The target was selenium metabolism protein YedF from Williamwhitmania taraxaci.

Target sequence: MLCPRPLIEAKKAYNQAPFGEQLCFIVDNKTAANNLNTYFSGNGVQSTTITEHNKHVITVTKSESTNDTIITSNPAEFCVIETPTAKIGSMVVAISSNKMGEGDAELGTILMKGFFAALSEYETMPSEVIFYNSGVLLLVSDSGIITYLEKMKLMGVRITACGTCTDFYGIKDIAIGTISNMFSILSSLSSASKVIKP

Starting nanobody, numbered sequentially along the chain: QVQLVESGGGLVQAGGSLRLSCAASGSDFPISDWGWYRQAPGKQRELVAVILSSGRTSYADSVEGRSTISSDNAKNTVYLQLSSLKPEDTAVYYCNAWEKDSRYGFIGDHYWGQGTQVTVSS

Structure prediction before any mutation:
Amino acid sequence: MLCPRPLIEAKKAYNQAPFGEQLCFIVDNKTAANNLNTYFSGNGVQSTTITEHNKHVITVTKSESTNDTIITSNPAEFCVIETPTAKIGSMVVAISSNKMGEGDAELGTILMKGFFAALSEYETMPSEVIFYNSGVLLLVSDSGIITYLEKMKLMGVRITACGTCTDFYGIKDIAIGTISNMFSILSSLSSASKVIKP
Amino acid sequence: QVQLVESGGGLVQAGGSLRLSCAASGSDFPISDWGWYRQAPGKQRELVAVILSSGRTSYADSVEGRSTISSDNAKNTVYLQLSSLKPEDTAVYYCNAWEKDSRYGFIGDHYWGQGTQVTVSS
């Protein structure tokens, strides 16, 4: 039974149950059990889970509490999909310029923003994004890519910047990431399984 | 011209819970990703939760285990459930959103709401 169907059924059963009735929901995977527990606890309903082999039994009792008399929350809001999590690969992205490619400067700026938007949604994210040379200009607060980098960092991507380069451009504080040195940058590039330089 | 409006903030006691909501209007394109940021007085803003169009979520360490981000695409709305609230969670909470652009994978940068104040008292 796929998400959100178990939650829809649980909502119906709980809301229709008379006061004091004990309800048991049996699911065959941990994700479905966690979704049920989160759904009930998010609605102020206390649940217990008993796991035996691959069966998970979630038990709740219909309560008179005003917080859990009728569950109104949309089950789809509590659905955690069992799809694989985004993977962090051994790929490193090397950003040597604030513009993607060579040619028209305005187009290169547009393309670099699009590159990061796509990268932030990509199935396999890099382990690290390294900024050096004029690429460090993208790490100022109004560069237009900072929110993509914030999203990627939250997903586990390391963000590093060449310290010599930030000094050269007079960047006192980068908006995101950490300052690195050339030895560490070389180590990251040389140990990566793949380096992409847009 | 996407407009985002947050709601659900307020004053709560430590250990309490809140459900924040953010609704988008004026969009001609489906919303791709949603995020919740917060900014405490005198601090930089912090991305605390994200939900991608794939349904995948991620949380900042400061709220992991105590928060749930979810979305309702039919209503163009994102939610943030916060529980076990601490005084350190006191901040203005902002939602942000992207619209999907099929040509380049983006449309504009991203959109911010006006924010909703959450105050947690001891």
């Amino acid at each position: 039974m796929l998400c959100p169907r178990p939650l829809i059924e649980a909502k119906k059963a709980y809301n229709q149950a008379p006061f004091g009735e004990q309800l048991c929901f049996i699911v065959d995977n941990k994700t479905a059990a966690n979704n049920l527990n989160t759904y009930f606890s998010g609605n102020g309903v206390q649940s217990t889970t008993i796991t035996e082999h691959n069966k998970h039994v979630i038990t709740v009792t219909k309560s008179e509490s005003t917080n859990d008399t009728i569950i109104t929350s949309n089950p789809a809001e509590f659905c955690v999909i069992e799809t694989p999590t985004a993977k962090i690969g051994s790929m490193v992205v090397a950003i040597s310029s604030n513009k993607m490619g060579e040619g028209d400067a305005e187009l290169g700026t547009i393309l670099m923003k699009g590159f990061f938007a796509a990268l932030s949604e990509y199935e396999t994210m890099p382990s690290e994004v390294i900024f050096y040379n004029s690429g460090v200009l993208l790490l100022v607060s109004d560069s237009g890519i900072i929110t993509y980098l914030e999203k990627m960092k939250l997903m586990g991507v390391r963000i590093t910047a060449c310290g010599t380069c930030t000094d050269f451009y007079g960047i006192k504080d980068i908006a995101i990431g950490t300052i690195s040195n050339m030895f560490s940058i070389l180590s990251s590039l040389s140990s990566a399984s793949k380096v992409i330089k847009p | 011209q996407v407009q985002l409006v947050e709601s659900g903030g307020g004053l709560v006691q430590a250990g309490g819970s809140l459900r924040l909501s953010c609704a988008a209007s004026g969009s001609d394109f489906p919303i791709s990703d949603w995020g919740w940021y917060r900014q405490a007085p005198g601090k930089q803003r912090e991305l605390v939760a994200v939900i991608l169009s794939s349904g995948r979520t991620s949380y900042a360490d400061s709220v992991e285990g105590r928060s749930t981000i979810s979305s309702d695409n039919a209503k163009n709305t994102v939610y943030l459930q916060l529980s076990s609230l601490k005084p350190e969670d006191t901040a203005v909470y902002y939602c942000n959103a992207w619209e999907k652009d099929s040509r380049y994978g983006f449309i504009g940068d991203h959109y911010w709401g006006q924010g909703t104040q959450v105050t947690v008292s001891s």

All structures and binding changes here were predicted, not measured, with each outcome reflecting a model's score for that variant's interface.

The first trial changed the binder's Ser32 to Asn in CDR1, where the serine had hydrogen-bonded to the target's Glu121. Computed binding went up, and this variant became the baseline. Asn32 kept the bond while the binder shifted, bringing its Phe106 against the target's Thr147 and losing contacts with the target's Glu150. These exchanges did not clearly explain the gain.

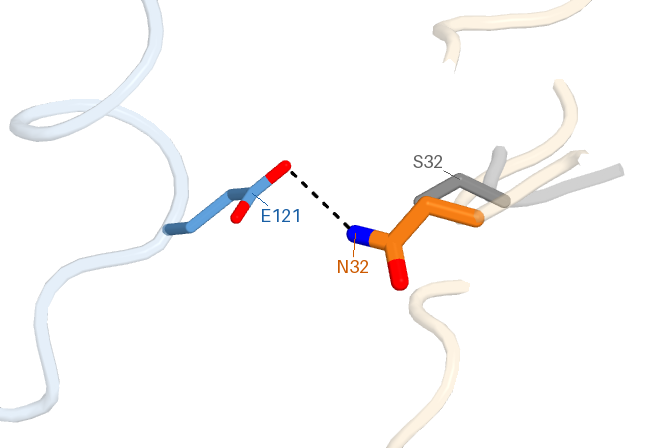
Ser32 to Asn beside Glu121, with the old side chain gray, the new one orange and target residues blue. Throughout, dashed lines are the polar contacts of just the one model drawn; only those that persist from model to model count as bonds in the text.

Trial 2 combined Asp33 to Ser in CDR1 with Ser58 to Gly in CDR2. Asp33 had formed a salt bridge with the target's Lys151, while Ser58 had lain against its Leu154 and Met155 and hydrogen-bonded to the Leu154 backbone. The score was about level, so the baseline stood. Ser33 bonded to both Glu121 and Lys151, but Gly58 only grazed its neighbors, so gains and losses may have cancelled.

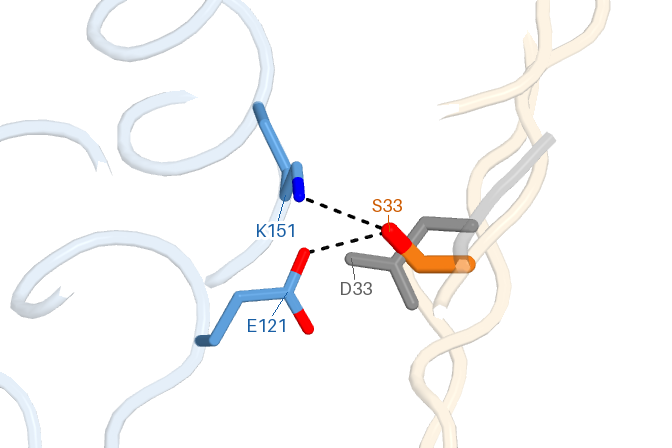
Asp33 to Ser, with the target's Glu121 and Lys151.

Trial 3 changed Gly105 to Ser in CDR3, at a position that had just brushed the target's Tyr148. The variant was inferior by the score. The binder moved, and its Phe106 left the target's Thr147 for Gly114. Glycine permits backbone angles that serine disfavors, so the mutation may have reshaped the loop.

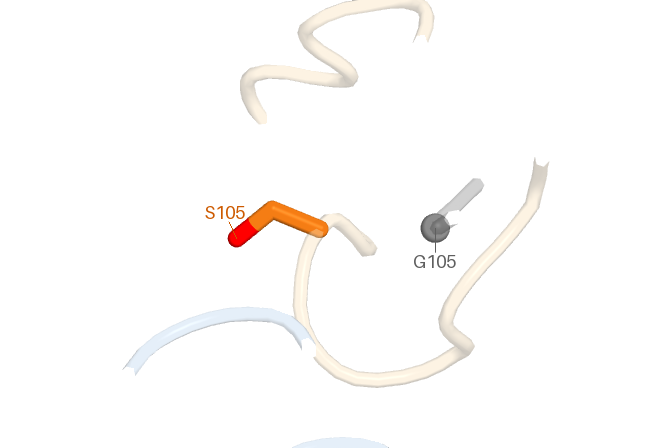
Gly105 to Ser, with the old binder laid onto the new pose and no target residue near enough to draw.

Trial 4 paired Asp33 to Ser with Trp98 to His in CDR3. Asp33 had been salt-bridged to the target's Lys151, and Trp98 had rested on Tyr148 and Lys151. Computed binding hardly moved, and neither mutation was kept. Ser33 again bonded to Glu121 and Lys151, while His98 lay against Tyr148 alone. A new bond from the binder's Gly108 backbone to Tyr148 may have helped offset the smaller ring.

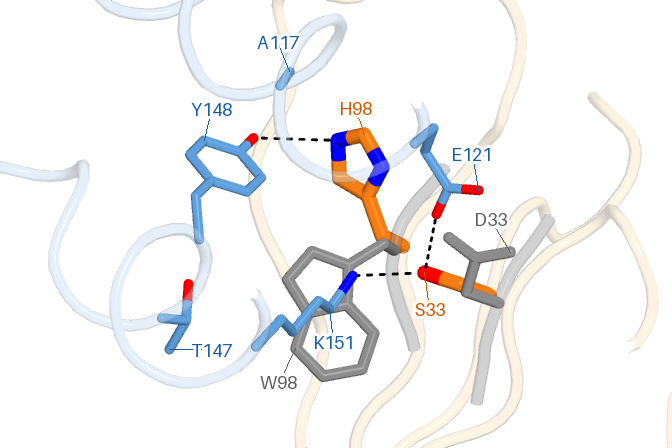
Trp98 to His and Asp33 to Ser, with the target's Ala117, Glu121, Thr147, Tyr148 and Lys151.

In trial 5, the mutation was Gly55 to Thr in CDR2, where the glycine had made only glancing contact with the target's Ile81 and Thr83. Computed binding went down sharply, and the model could not place the binder with confidence. A branched side chain may have strained the CDR2 turn or crowded the target.

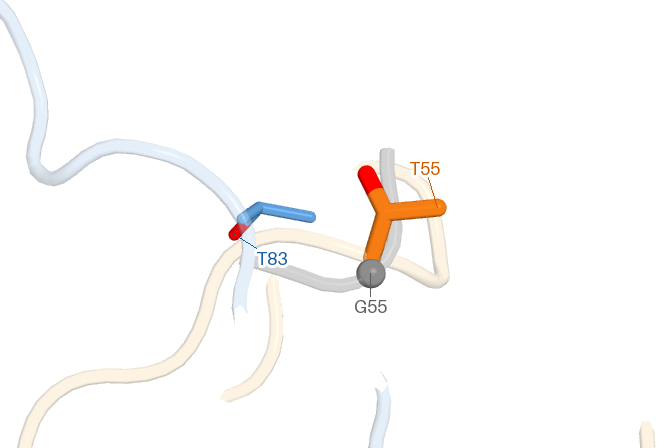
Gly55 to Thr near the target's Thr83, with the variant laid onto the earlier design's pose.

Trial 6 made two neighboring CDR2 mutations, Ser58 to Thr and Tyr59 to Asp. Ser58 had held the target's Leu154 and Met155, and Tyr59 had skimmed Leu154. The pair was far inferior by the score and gave no reliable pose. Branching at position 58, or a charge replacing the ring at 59, could have disturbed this hydrophobic contact.

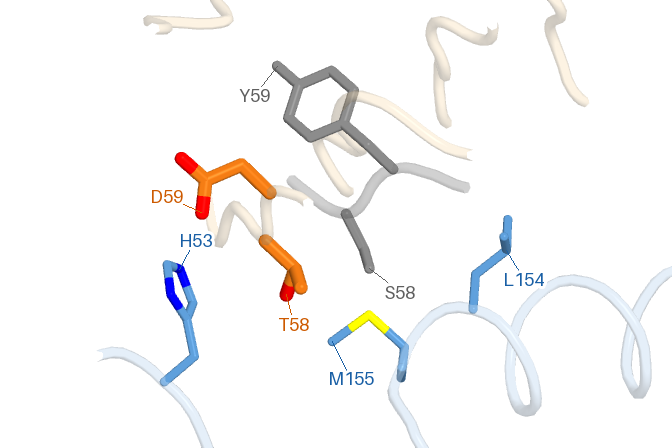
Ser58 to Thr and Tyr59 to Asp, with the target's His53, Leu154 and Met155.

Trial 7 changed Asn32 to Gly, removing the side chain that had bonded to the target's Glu121. Computed binding stayed about the same, and Asn32 remained. Gly32 made no lasting contact, while the shifted binder again set its Tyr37 against the target's Glu150. The bond from position 32 therefore seemed dispensable.

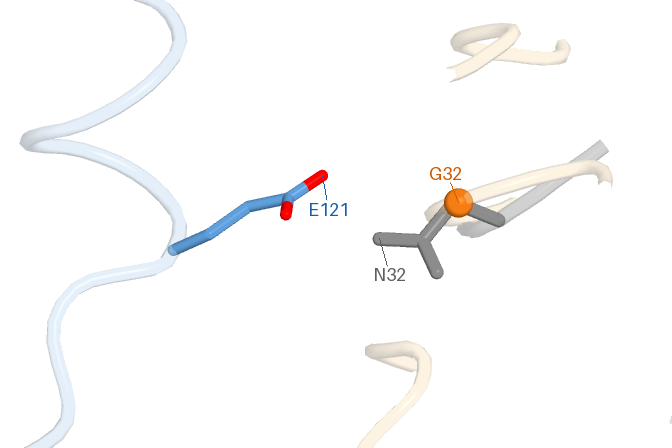
Asn32 to Gly beside the target's Glu121.

Trial 8 brought together Val50 to Ile in CDR2 and Ser102 to Trp in CDR3. Val50 had nestled among the target's Lys151, Leu154 and Met155, whereas Ser102 had lightly touched Ala117 and Tyr148. Computed binding went down steeply, leaving no trustworthy pose. Both mutations added bulk, and either might have overfilled its space.

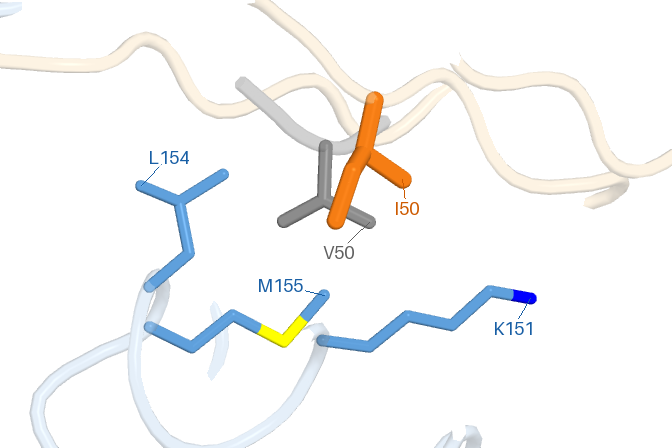
Val50 to Ile, with the target's Lys151, Leu154 and Met155.

Trial 9 joined Asp33 to Ser with His110 to Glu in CDR3. Asp33 had paired with the target's Lys151, and His110 had lacked a stable partner. This variant was superior by the score and became the baseline. Ser33 bonded to Glu121 and Lys151, and Glu110 lay against the target's Thr147 and hydrogen-bonded to it. In the shifted pose, the binder's Tyr37, Leu47 and Leu52 also gained packing contacts. A neutral hydroxyl plausibly suited a spot between opposite charges, but Ser33 had brought no gain in its earlier pairings, so Glu110 or the combination may have mattered.

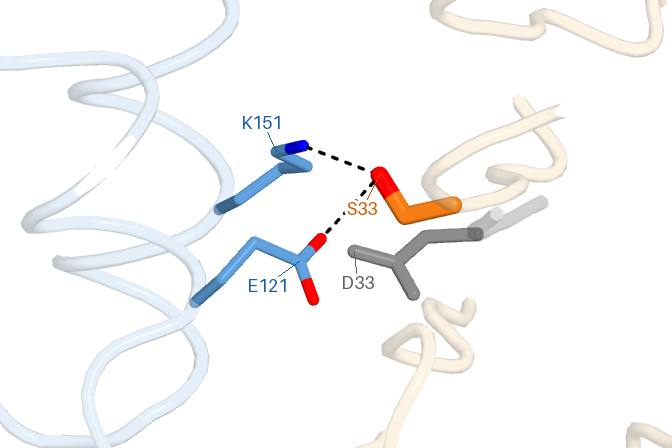
Asp33 to Ser, shown with the target's Glu121 and Lys151.

Trial 10 tested Leu52 to Ile in CDR2 with Ile107 to Thr in CDR3. Leu52 had leaned on the target's Glu121 and Met155, and Ile107 on the target's Ile110. The score showed no real difference, so the baseline stayed. Ile52 preserved both contacts, as a similar hydrophobic residue might, while Thr107 only brushed the target's Gly114.

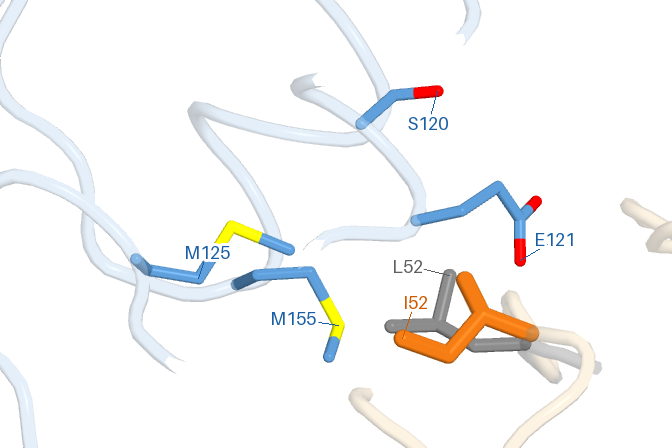
Leu52 to Ile, with the old binder laid onto the new pose, near the target's Ser120, Glu121, Met125 and Met155.

Trial 11 combined Ser53 to Arg in CDR2 with Glu110 to Asp. Ser53 had bonded to the target's Glu121 through both backbone and side chain, and Glu110 had bonded to Thr147. Computed binding went down. Both new residues made only faint contact with those partners, although the binder's Asp109 gained a salt bridge to the target's Lys113. Arginine may have been too long for serine's close fit, and aspartate too short to reach Thr147 well.

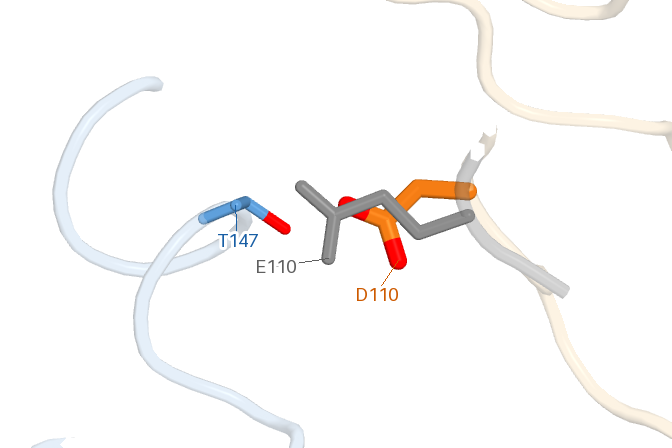
Glu110 to Asp beside the target's Thr147.

Trial 12 changed only Ser58 to Ala, at the residue that had lain against the target's Leu154 and Met155 and bonded to the Leu154 backbone. The result was roughly a tie by the score, and serine was retained. Ala58 kept the packing without the bond, suggesting that a compact fit mattered more than the hydroxyl.

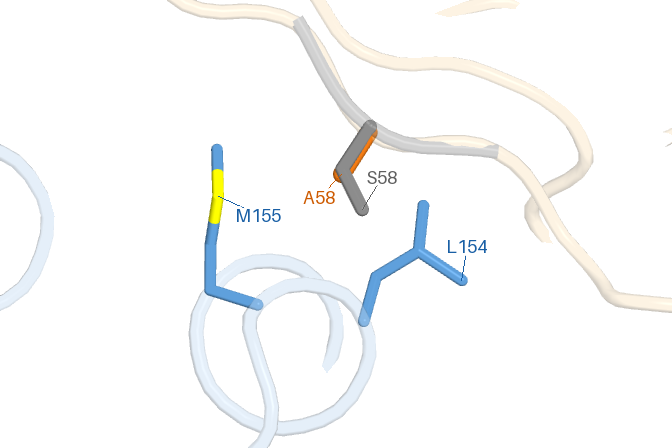
Ser58 to Ala, with the old binder laid onto the new pose, beside the target's Leu154 and Met155.

Trial 13 paired Thr57 to Ser with Ser58 to Tyr in CDR2. Thr57 had grazed the target's Met155, next to Ser58's contacts with Leu154 and Met155. The variant proved inferior by the score. Ser57 had no consistent partner, while Tyr58 touched both hydrophobic residues and the target's Ala86. The binder shifted, and its Arg56 lost a bond to the target's Glu123 backbone. The large ring may have displaced the loop, though Ser57 could have contributed.

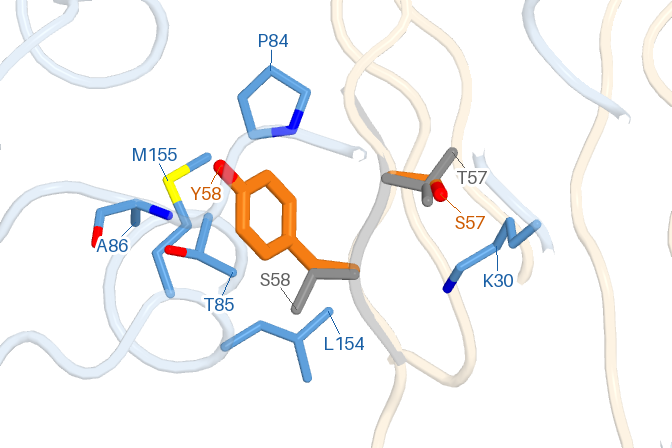
Ser58 to Tyr and Thr57 to Ser, with the old binder laid onto the new pose, near target residues including Ala86, Leu154 and Met155.

Trial 14 made the mutations Ser33 to Trp and Ile107 to His. Ser33 had linked the target's Glu121 and Lys151, and Ile107 had rested on the target's Ile110. Computed binding went down. Trp33 bonded to the target's Ser120 and pressed against Met125, Tyr148 and Lys151, while His107 found no regular partner. However, the binder's Leu52, Ser53 and Arg56 each lost a contact around Glu121 and Glu123, so the ring may have won its contacts at CDR2's expense.

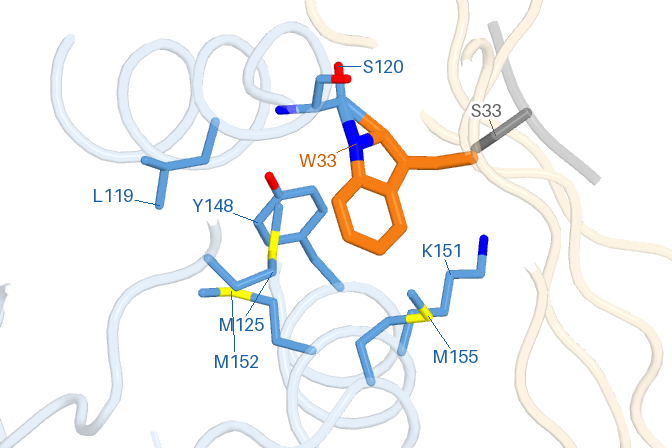
Ser33 to Trp, among target residues including Ser120, Met125, Tyr148 and Lys151.

Trial 15 changed Ile107 to Lys, replacing the side chain that had met the target's Ile110. Computed binding was essentially unchanged, and isoleucine stayed. Lys107 made no persistent contact, which implied that this hydrophobic pairing contributed little.

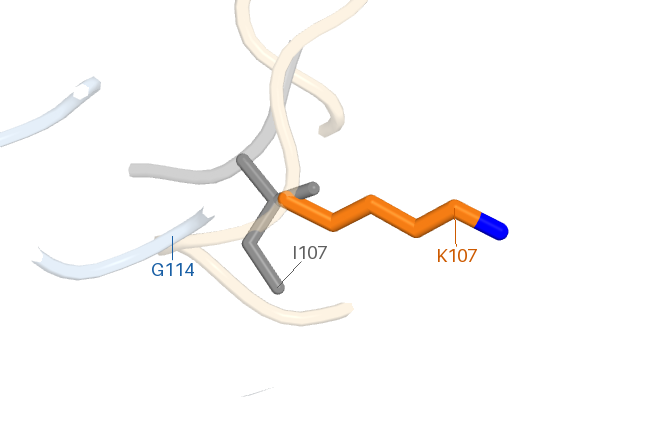
Ile107 to Lys, with the old binder laid onto the new pose, near the target's Gly114.

Trial 16 combined Ser54 to Asp in CDR2 with Trp98 to His. Ser54 had skimmed the target's Glu121, and Trp98 had lain against Thr147 and Tyr148. Computed binding went up, and both mutations entered the baseline. His98 hydrogen-bonded to Thr147 and Lys151 while fitting against both and Tyr148; Asp54 only grazed the target's Thr83. The binder's Val50, Arg56 and Trp112 also gained contacts, though Ser33 lost its Glu121 bond. A small polar ring plausibly suited this site, but His98 had made neither bond in trial 4, so its value may have depended on the surrounding mutations.

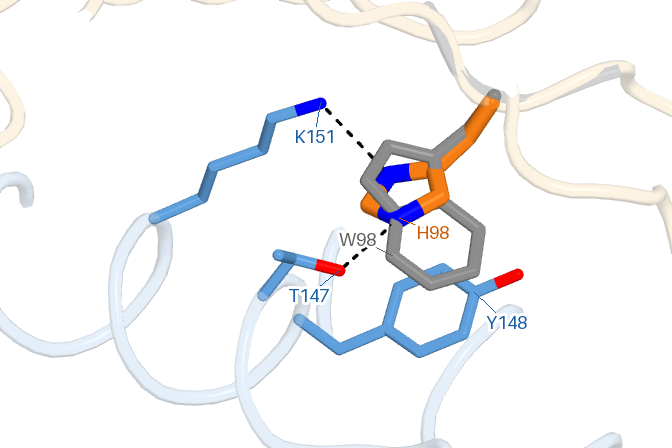
Trp98 to His, with the old binder laid onto the new pose, beside the target's Thr147, Tyr148 and Lys151.

Trial 17 paired Ser58 to Gly with Gly108 to Glu in CDR3. Ser58 had engaged the target's Leu154 and Met155, and the Gly108 backbone had bonded to Tyr148. The score remained about even, and the baseline held. Gly58 kept only slight contact, while Glu108 bonded to Tyr148 and touched Ala117. It also approached the like-charged Glu121, and the binder's Ser53 lost its backbone bond there, perhaps cancelling any benefit.

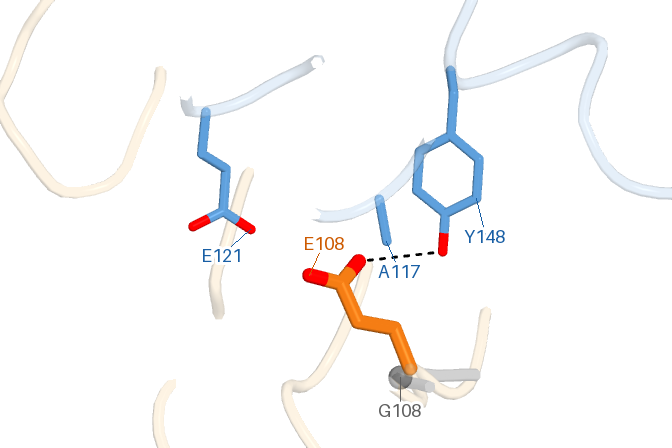
Gly108 to Glu, with the target's Ala117, Glu121 and Tyr148.

The best design overall came from trial 16 and carried Ser32 to Asn, Asp33 to Ser, Ser54 to Asp, Trp98 to His and His110 to Glu. It was far superior to the start by the score, with a confidently predicted interface.

Final sequence: QVQLVESGGGLVQAGGSLRLSCAASGSDFPINSWGWYRQAPGKQRELVAVILSDGRTSYADSVEGRSTISSDNAKNTVYLQLSSLKPEDTAVYYCNAHEKDSRYGFIGDEYWGQGTQVTVSS

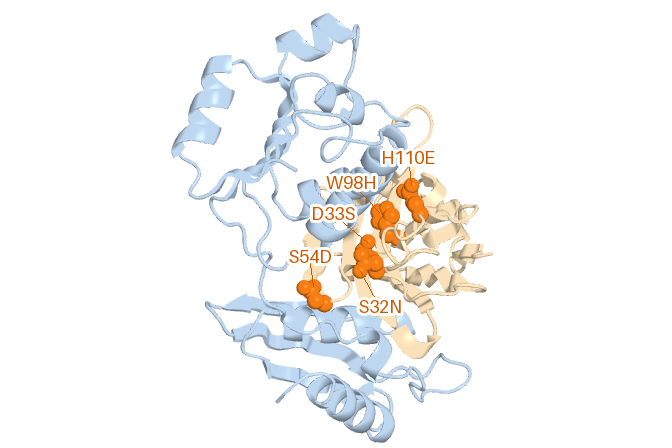
The whole final complex, with the target pale blue, the binder pale orange and side chains that differ from the start as orange spheres.

The predictions favored a binder that covered the target's helix from Thr147 to Met155 with closely fitting side chains. At its polar end, the binder's Ser33, Asn96 and His98 offered hydrogen bonds to Lys151, and His98 and Glu110 did the same for Thr147. The framework residues Tyr37 and Arg45 met the target's Glu150. At the hydrophobic end, around Leu154 and Met155, the favored arrangement was Leu47, Val50 and a small residue such as Ser or Ala at binder position 58.

A second anchor lay at the target's Glu121 to Glu123, where the predictions favored an aliphatic residue at binder position 52, a small hydrogen-bonding Ser53, and Arg56 reaching the target's backbone. Binder positions 32 and 107 were more forgiving. The modelled results argued against replacing Gly55 with Thr or Gly105 with Ser. Less directly, because these mutations came in pairs, they also argued against shortening Glu110, putting Asp at 59, or adding bulk at 33, 50, 53, 58 or 102.